Target, adenosylcobinamide kinase from Bacillota: MILVIGGARSGKSSYAEKRMKEMQGSLNDVLYIATAIPTDEDMVNRIKRHQQDREKEWYTIEQYKDFQLLETNLNFQNVNHILFDCLTIMITNIMFDYYTDFDNITNEEIEQLERRIKEEILKLIDVCERNKKTLCIVSNEVGFGLVPSYRLGIIFRDIAGRMNQLIASKATEVILVTAGIPLRIK

Starting minibinder: MKSILDIPLDSDDFVLQGYLIYKMVKAVERKGEEPKNTTDRRNYKEVKKNPEAYEKAKNADEIYKEHFS

In silico complex, binder last:
């Protein structure tokens, strides 16, 4: 498993795509999992841009949860490589599945929310390992910025940071991308 | 959290705030459950009723997803 991590405008997604192209054995040997879900025309336009950049080489799905079901997907069954883009959008999607008001949730509710997010990440990793898929996860570095002044931002940053550590502990390779330059840190 | 109309979209922290406002608005639309706190209720109503607020929240979402993914 490979973790590609970087800040805003780092080039992390472009690096991960380049890495998948280098690793694939043939056309259509990568499943791209987009965690941004198209909910209206605005989201469809962004997904279309990503699909057009990859449509001649890769399969694409839009999914951020229920990864225990991933192995039933025919495109998943037919590829050797999985590109998961991106973890932090998956985290926010799951957070807003459970709550719309983060000022009033308890520490116990935050801990349960984090466990639910962790469980989905572990399901993704397990399904890829059991099916002998090479998994590449794209995520944001969240630790270099200022601490947010609002509770939702603090909760998100802390969960994202802990999930990045979890994934990095399981990864065979961790790449930090900064200013378009990849640096292997594991 | 700032009002969506006051977010300048010129730093990563403000882009994140706008993105999270947009996510909240979409979650409220899906679930029908408005937030209880006054700041989020104000932002929800502003995005739903004011085209400038909607475009700003949408722009923050687009910037966040393009630059942080």
């Amino acid at each position: 498993m490979i973790l590609v991590i970087g800040g805003a405008r780092s080039g992390k997604s472009s690096y991960a795509e380049k890495r998948m192209k280098e690793m694939q054995g043939s056309l259509n040997d990568v499943l791209y999992i987009a965690t941004a879900i198209p909910t209206d025309e605005d989201m469809v336009n962004r997904i279309k841009r990503h699909q057009q950049d990859r449509e001649k080489e890769w399969y694409t799905i839009e999914q951020y949860k229920d990864f225990q079901l991933l192995e039933t997907n025919l495109n998943f069954q037919n590829v050797n490589h999985i590109l998961f883009d991106c973890l932090t959008i998956m985290i926010t999607n799951i957070m807003f599945d459970y709550y719309t008001d983060f000022d009033n949730i308890t520490n116990e509710e935050i801990e349960q929310l984090e466990r639910r997010i962790k469980e989905e990440i572990l399901k993704l990793i397990d399904v890829c390992e059991r099916n002998k898929k090479t998994l590449c996860i794209v995520s944001n570095e969240v630790g270099f910025g200022l601490v947010p002044s609002y509770r939702l931002g603090i909760i998100f940053r802390d969960i994202a940071g802990r999930m990045n550590q979890l994934i990095a502990s399981k990864a065979t390779e961790v790449i930090l991308v900064t200013a378009g330059i990849p640096l292997r840190i594991k | 959290m700032k009002s969506i109309l006051d977010i300048p979209l010129d730093s990563d922290d403000f882009v994140l705030q706008g993105y999270l406002i947009y996510k909240m608005v979409k979650a409220v639309e899906r679930k029908g459950e408005e937030p209880k706190n006054t700041t989020d209720r104000r932002n929800y109503k502003e995005v739903k009723k004011n085209p400038e607020a909607y475009e700003k929240a949408k722009n923050a979402d687009e910037i966040y997803k393009e630059h942080f993914s």

The site ran from the target's Gly7–Ser13 loop, past the helix bearing Asp42 and Arg46, to a largely hydrophobic surface around Phe96, Tyr150, Leu152 and Phe156. The binder's first helix lay on that surface, while its C-terminal tail reached the loop. All structures and effects on binding were computed, not measured. Mutations always refer to the binder.

## Design 1

Met24 to Tyr, Asp40 to Leu and Phe68 to Tyr together gave a predicted gain in binding over the start. In the first helix, Tyr24 kept methionine's contact with target Phe96 and also reached Thr100. Leu40 removed a loop charge that had sat near target Asp101, plausibly easing repulsion. Tyr68, in the tail, only grazed target Ala8 and Arg9. Elsewhere, binder Asp13 gained a hydrogen bond to the backbone of target Leu146. All three mutations were carried forward.

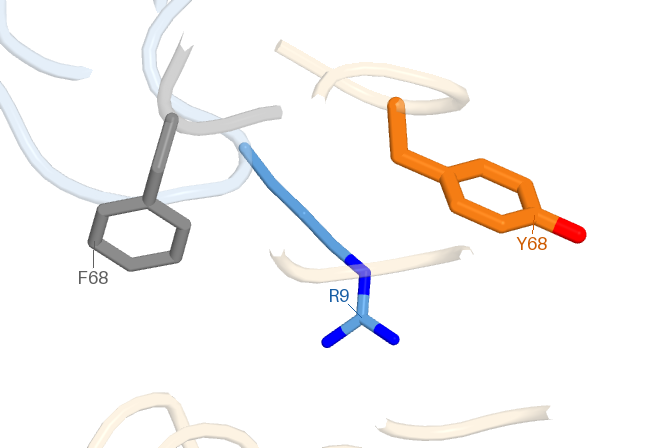
Phe68 to Tyr near target Arg9, with the old side chain gray, the new one orange and target residues blue. In every panel, a dashed line is a polar contact in that particular model; some don't hold up in repeat predictions, and the text doesn't count them.

## Design 2

The predicted affinity conferred by Leu16 to Tyr, Tyr24 to Asn and Tyr64 to Met fell far below that of the best design so far. No reliable binding mode emerged. Leu16 had packed against target Phe156, Tyr24 against Phe96 and Thr100, and Tyr64 against Ile89 and Asn140 while hydrogen-bonding to Thr88. Crowding at position 16 or the loss of either ring could have been responsible.

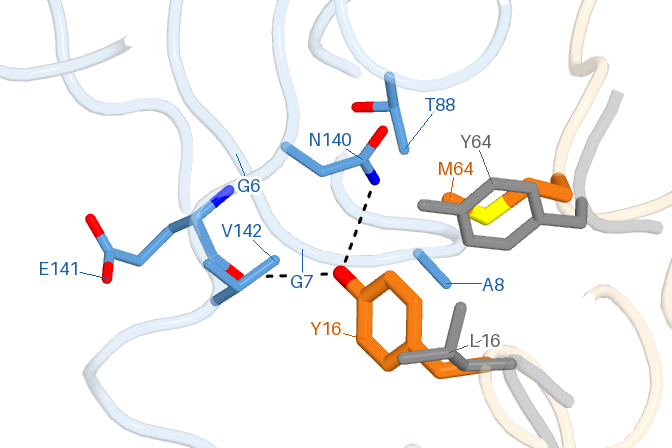
Leu16 to Tyr and Tyr64 to Met, with target Gly6–Ala8, Thr88 and Asn140–Val142.

## Design 3

For Glu62 to Lys, Lys65 to Ile and Tyr68 to Phe, the computed result was a gain in binding. In the third helix, Lys62 removed a negative charge near target Asp42 and lay against Arg46, while Ile65 offered target Ile89 a fully nonpolar partner. Phe68 settled among target Ala36, Met43, Arg46, Ile47 and His50, a pocket suited to a hydrophobic ring. The starting Phe68 had touched Ala8 instead, so this placement probably depended on the surrounding mutations. This became the best design so far.

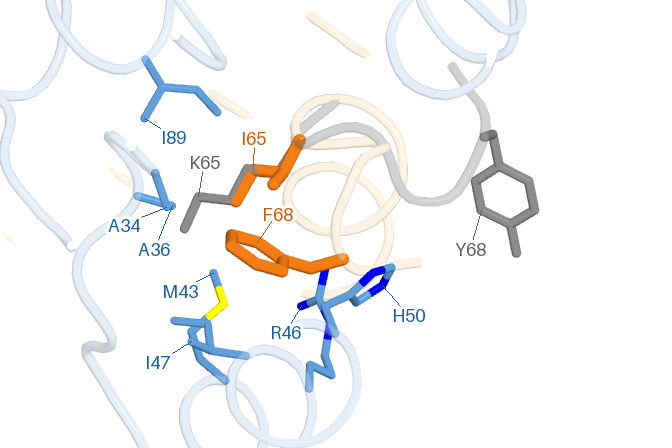
Tyr68 to Phe and Lys65 to Ile, with target Met43, Arg46, Ile47, His50 and Ile89.

## Design 4

Following Lys31 to Glu, Ile63 to Arg and Glu66 to Met, the target was predicted to be bound far more weakly than by the best design so far. The complex could not be modeled with confidence. Glu66, in the tail, had hydrogen-bonded to the target backbone at Gly11 and Lys12 and formed a salt bridge with Lys12, which methionine cannot do. Glu31 and Arg63 also risked repulsion from target Asp97 and Arg9, respectively.

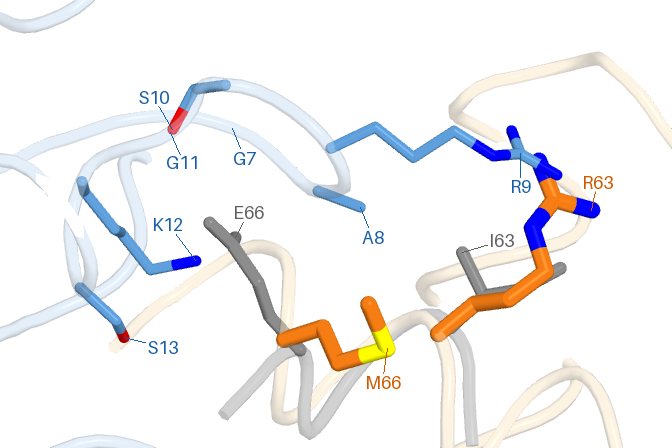
Glu66 to Met and Ile63 to Arg, overlaid on the earlier pose beside target Gly7–Ser13.

## Design 5

Modeling suggested that, upon Tyr19 to Phe, Ala27 to Asn and Glu66 to Asp, the binder lost much of its affinity. Phe19 still touched target Thr92 but lacked the hydroxyl that had hydrogen-bonded to it. Asn27 set a polar amide against target Phe96. Asp66 kept the backbone hydrogen bonds and salt bridge, so the contacts did not clearly implicate it.

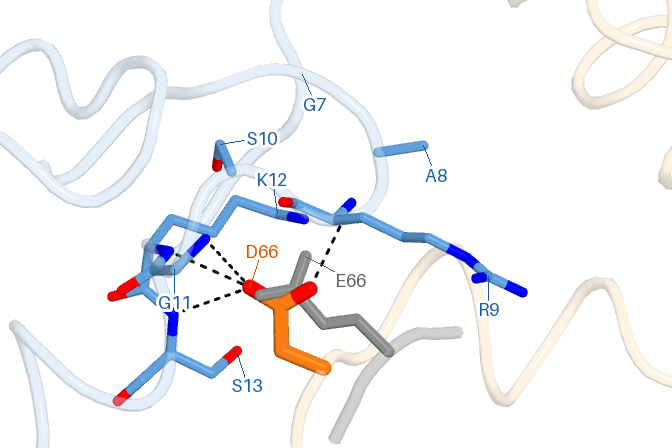
Glu66 to Asp beside target Gly7–Ser13.

## Design 6

Lys26 to Gly, Glu33 to Tyr and Lys36 to Glu were expected to lower affinity sharply. The binder's placement became uncertain. In the loop after the first helix, Glu33 had hydrogen-bonded to target Thr100 and Lys36 had rested on Asp101, where glutamate would bring like charges together. Lys26 had made little contact, but glycine may have destabilized the helix.

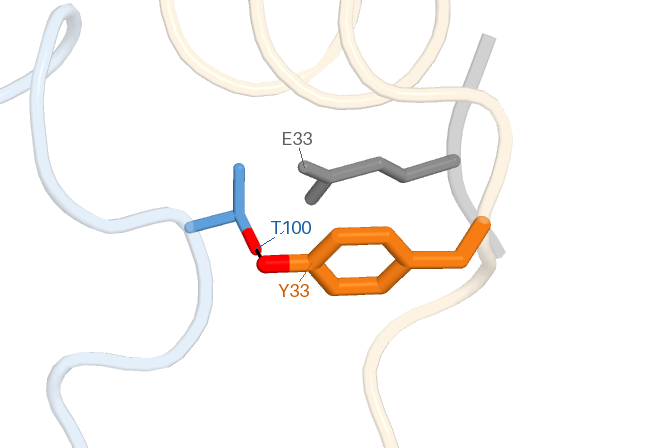
Glu33 to Tyr near target Thr100.

## Design 7

Asp13 to Gly, Tyr24 to Met and His67 to Gln amounted to a large predicted loss in binding. Gly13 gave up packing on target Gly145 and Leu146 and the hydrogen bond to the Leu146 backbone. Met24 retained target Phe96 but not Thr100. In the tail, Gln67 lay against target Ala8, whereas histidine had engaged His50 and Asp85.

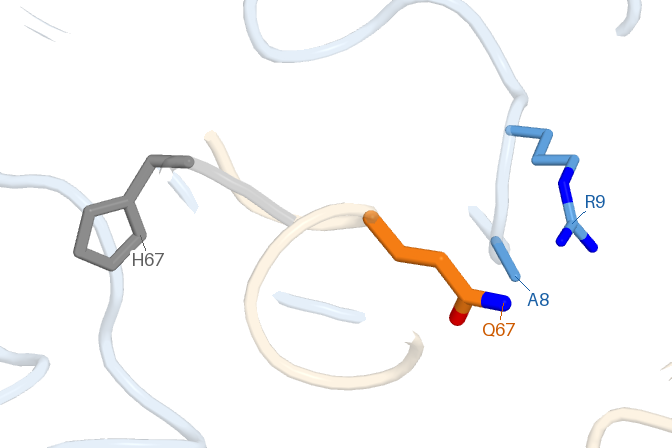
His67 to Gln near target Ala8 and Arg9.

## Design 8

The modeled affinity with Val15 to Ile, Asn37 to Gln and Glu66 to Asp trailed that of the best design so far by a wide margin. No dependable pose was found. Val15 and Asn37 had been marginal at the interface, and Asp66 had preserved glutamate's bonds in design 5, so the contacts left this result unexplained.

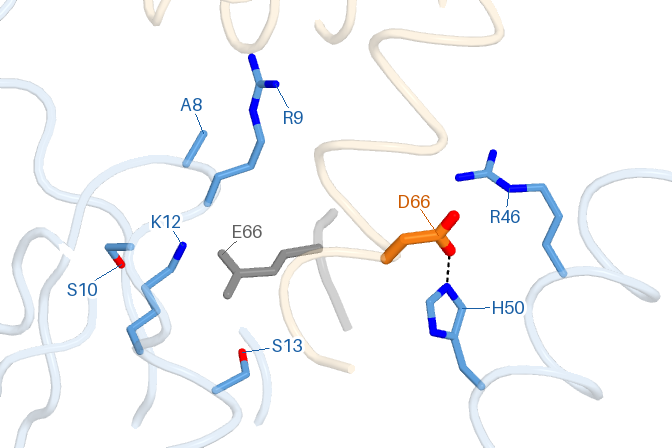
Glu66 to Asp, with target Ala8–Ser10, Lys12, Ser13, Arg46 and His50.

## Design 9

The prediction for Tyr24 to Met, Lys62 to Ile and Ile65 to Arg was a large loss in binding. The model did not settle on a credible complex. Arg65 put a charge where isoleucine had met target Ile89, plausibly a poor match. The mutations also removed the ring facing target Phe96 and Thr100 and the lysine lying along Arg46.

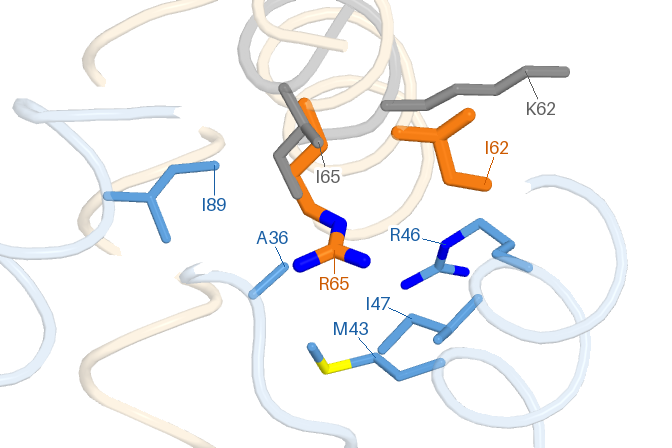
Ile65 to Arg and Lys62 to Ile, with target Ala36, Met43, Arg46, Ile47 and Ile89.

## Design 10

After Asp10 to Asn, Gln17 to Leu and Tyr64 to Phe, much weaker binding was predicted. The pose was unreliable. Gln17 had packed against target Tyr150 and Tyr64 against Asn140, while Asp10 had only brushed Arg9. Each mutation removed a charge or polar group, but these contacts did not account for so large a drop.

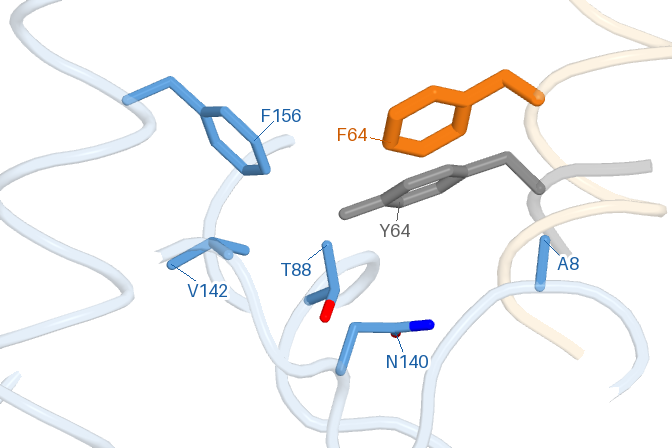
Tyr64 to Phe, with target Ala8, Thr88, Asn140, Val142 and Phe156.

## Design 11

Modeling indicated that, upon Asp12 to Glu, the binder gained affinity for the target. At the start of the first helix, Glu12 kept aspartate's hydrogen bond to the backbone of target Ala8 and added packing against Gly7 and Ala8. The extra methylene probably let the acid fit this loop more closely, although binder His67 lost its hydrogen bond to target His50. This lone mutation was carried forward.

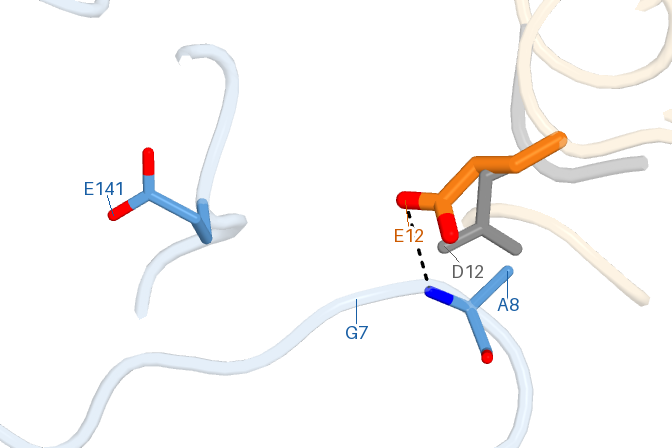
Asp12 to Glu, with target Gly7, Ala8 and Glu141.

## Design 12

Asn43 to Phe, Ala57 to Leu and Ile65 to Lys were expected to reduce affinity greatly. The binder shifted on the target. Lys65 lost isoleucine's packing on target Thr88 and Ile89 and sat near the like-charged Arg49. Phe43, in the second helix, made a new contact with target Tyr150, and Leu57 stayed clear of the interface. Binder Glu12 and Asp13 lost their packing on target Gly7 and Gly145, respectively.

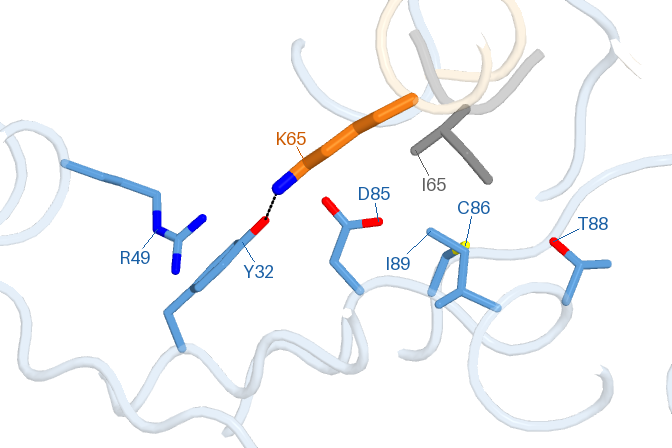
Ile65 to Lys, with target Arg49, Thr88 and Ile89.

## Design 13

Leu20 to Ala, Tyr24 to Phe and Asp61 to Phe produced a steep predicted loss in binding. No convincing complex was obtained. Leu20 had nestled among target Tyr150, Leu152 and Phe156, a space alanine was probably too small to fill. Phe61 could not replace aspartate's salt bridge with target Arg46, and Phe24 kept the ring but lacked the hydroxyl.

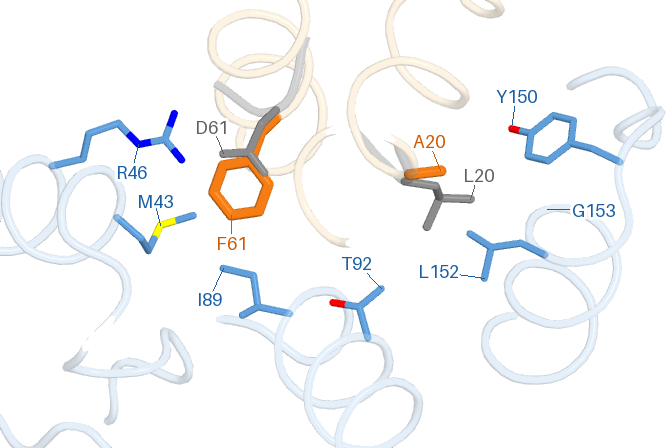
Leu20 to Ala and Asp61 to Phe, overlaid on the earlier pose with target Arg46, Tyr150 and Leu152.

## Design 14

The computed affinity conferred by Glu12 to Arg, Lys58 to Ala and Glu66 to Gly lagged far behind that of the best design so far. The binding mode was unresolved. Both glutamates had gripped the target's Gly7–Ser13 loop, with Glu66 bonding to the backbone from Arg9 to Lys12. Arg12 brought positive charge toward this already basic loop, and Ala58 removed a salt bridge with target Asp42.

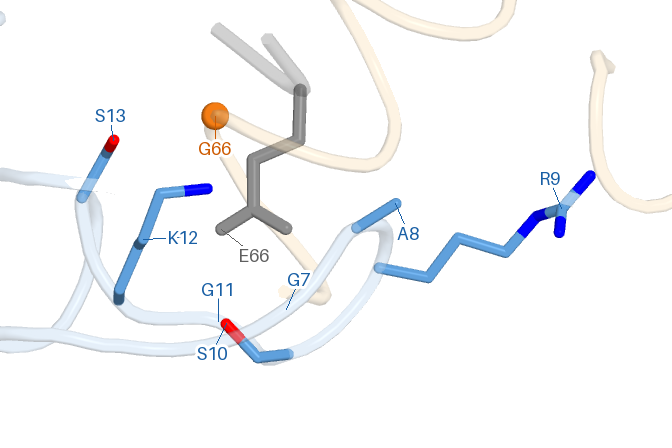
Glu66 to Gly, overlaid on the earlier pose beside target Gly7–Ser13.

## Design 15

For Glu12 to Val, Tyr24 to Leu and Glu66 to Arg, the prediction was a severe loss in binding. No trustworthy pose resulted. Valine's side chain could not hydrogen-bond to target Ala8, and Arg66 reversed the charge that had paired with target Lys12. Leu24 removed the ring that had spanned target Phe96 and Thr100.

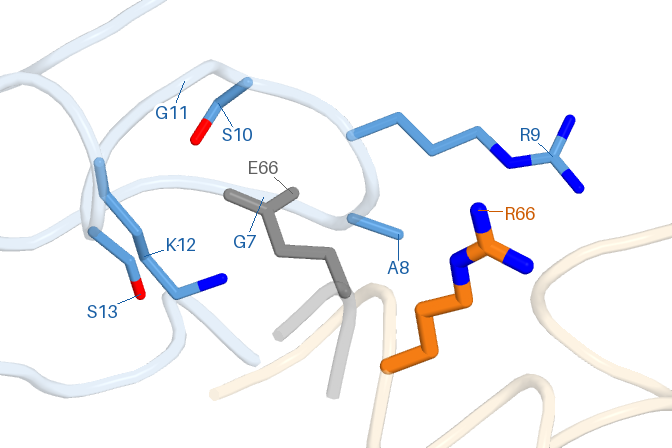
Glu66 to Arg beside target Gly7–Ser13.

## What the predictions favored

Design 11 was the best overall, with a confidently modeled interface and far better predicted binding than the start. It carried Asp12 to Glu, Met24 to Tyr, Asp40 to Leu, Glu62 to Lys and Lys65 to Ile.

Final sequence: MKSILDIPLDSEDFVLQGYLIYKYVKAVERKGEEPKNTTLRRNYKEVKKNPEAYEKAKNADKIYIEHFS

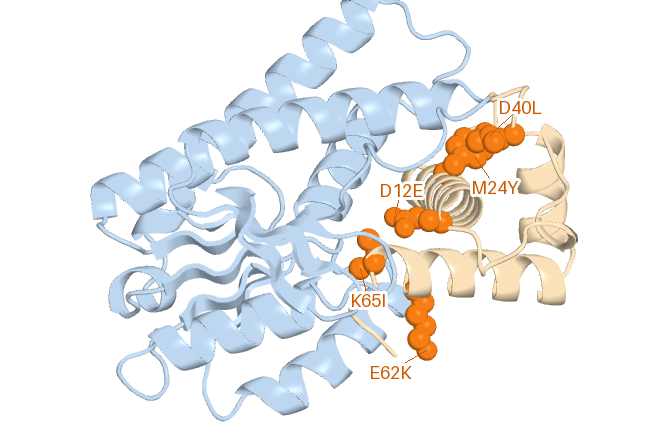
The final complex, with the target pale blue, the binder pale orange and side chains that differ from the start as orange spheres.

Only Asp12 to Glu was tested alone, so the other preferences were inferred from grouped mutations and their contacts. The predictions favored glutamate at binder positions 12 and 66, against the backbone and positive charge of the target's Gly7–Ser13 loop. They favored hydrophobic side chains on the nonpolar patches: Leu16 and Leu20 near target Phe156, Ile65 on Ile89, and Phe68 between Met43 and Ile47. Tyrosines suited mixed surfaces, with Tyr19 at target Thr92, Tyr24 at Phe96 and Thr100, and Tyr64 at Thr88 and Asn140. Binder Lys58 and Asp61 complemented target Asp42 and Arg46, and Asp13 bonded to the Leu146 backbone.

The predictions argued against removing or reversing the charge at positions 12 and 66, placing acids near target Asp42, Asp97 or Asp101, putting a positive charge at position 65, or shrinking the side chains at positions 20 and 24.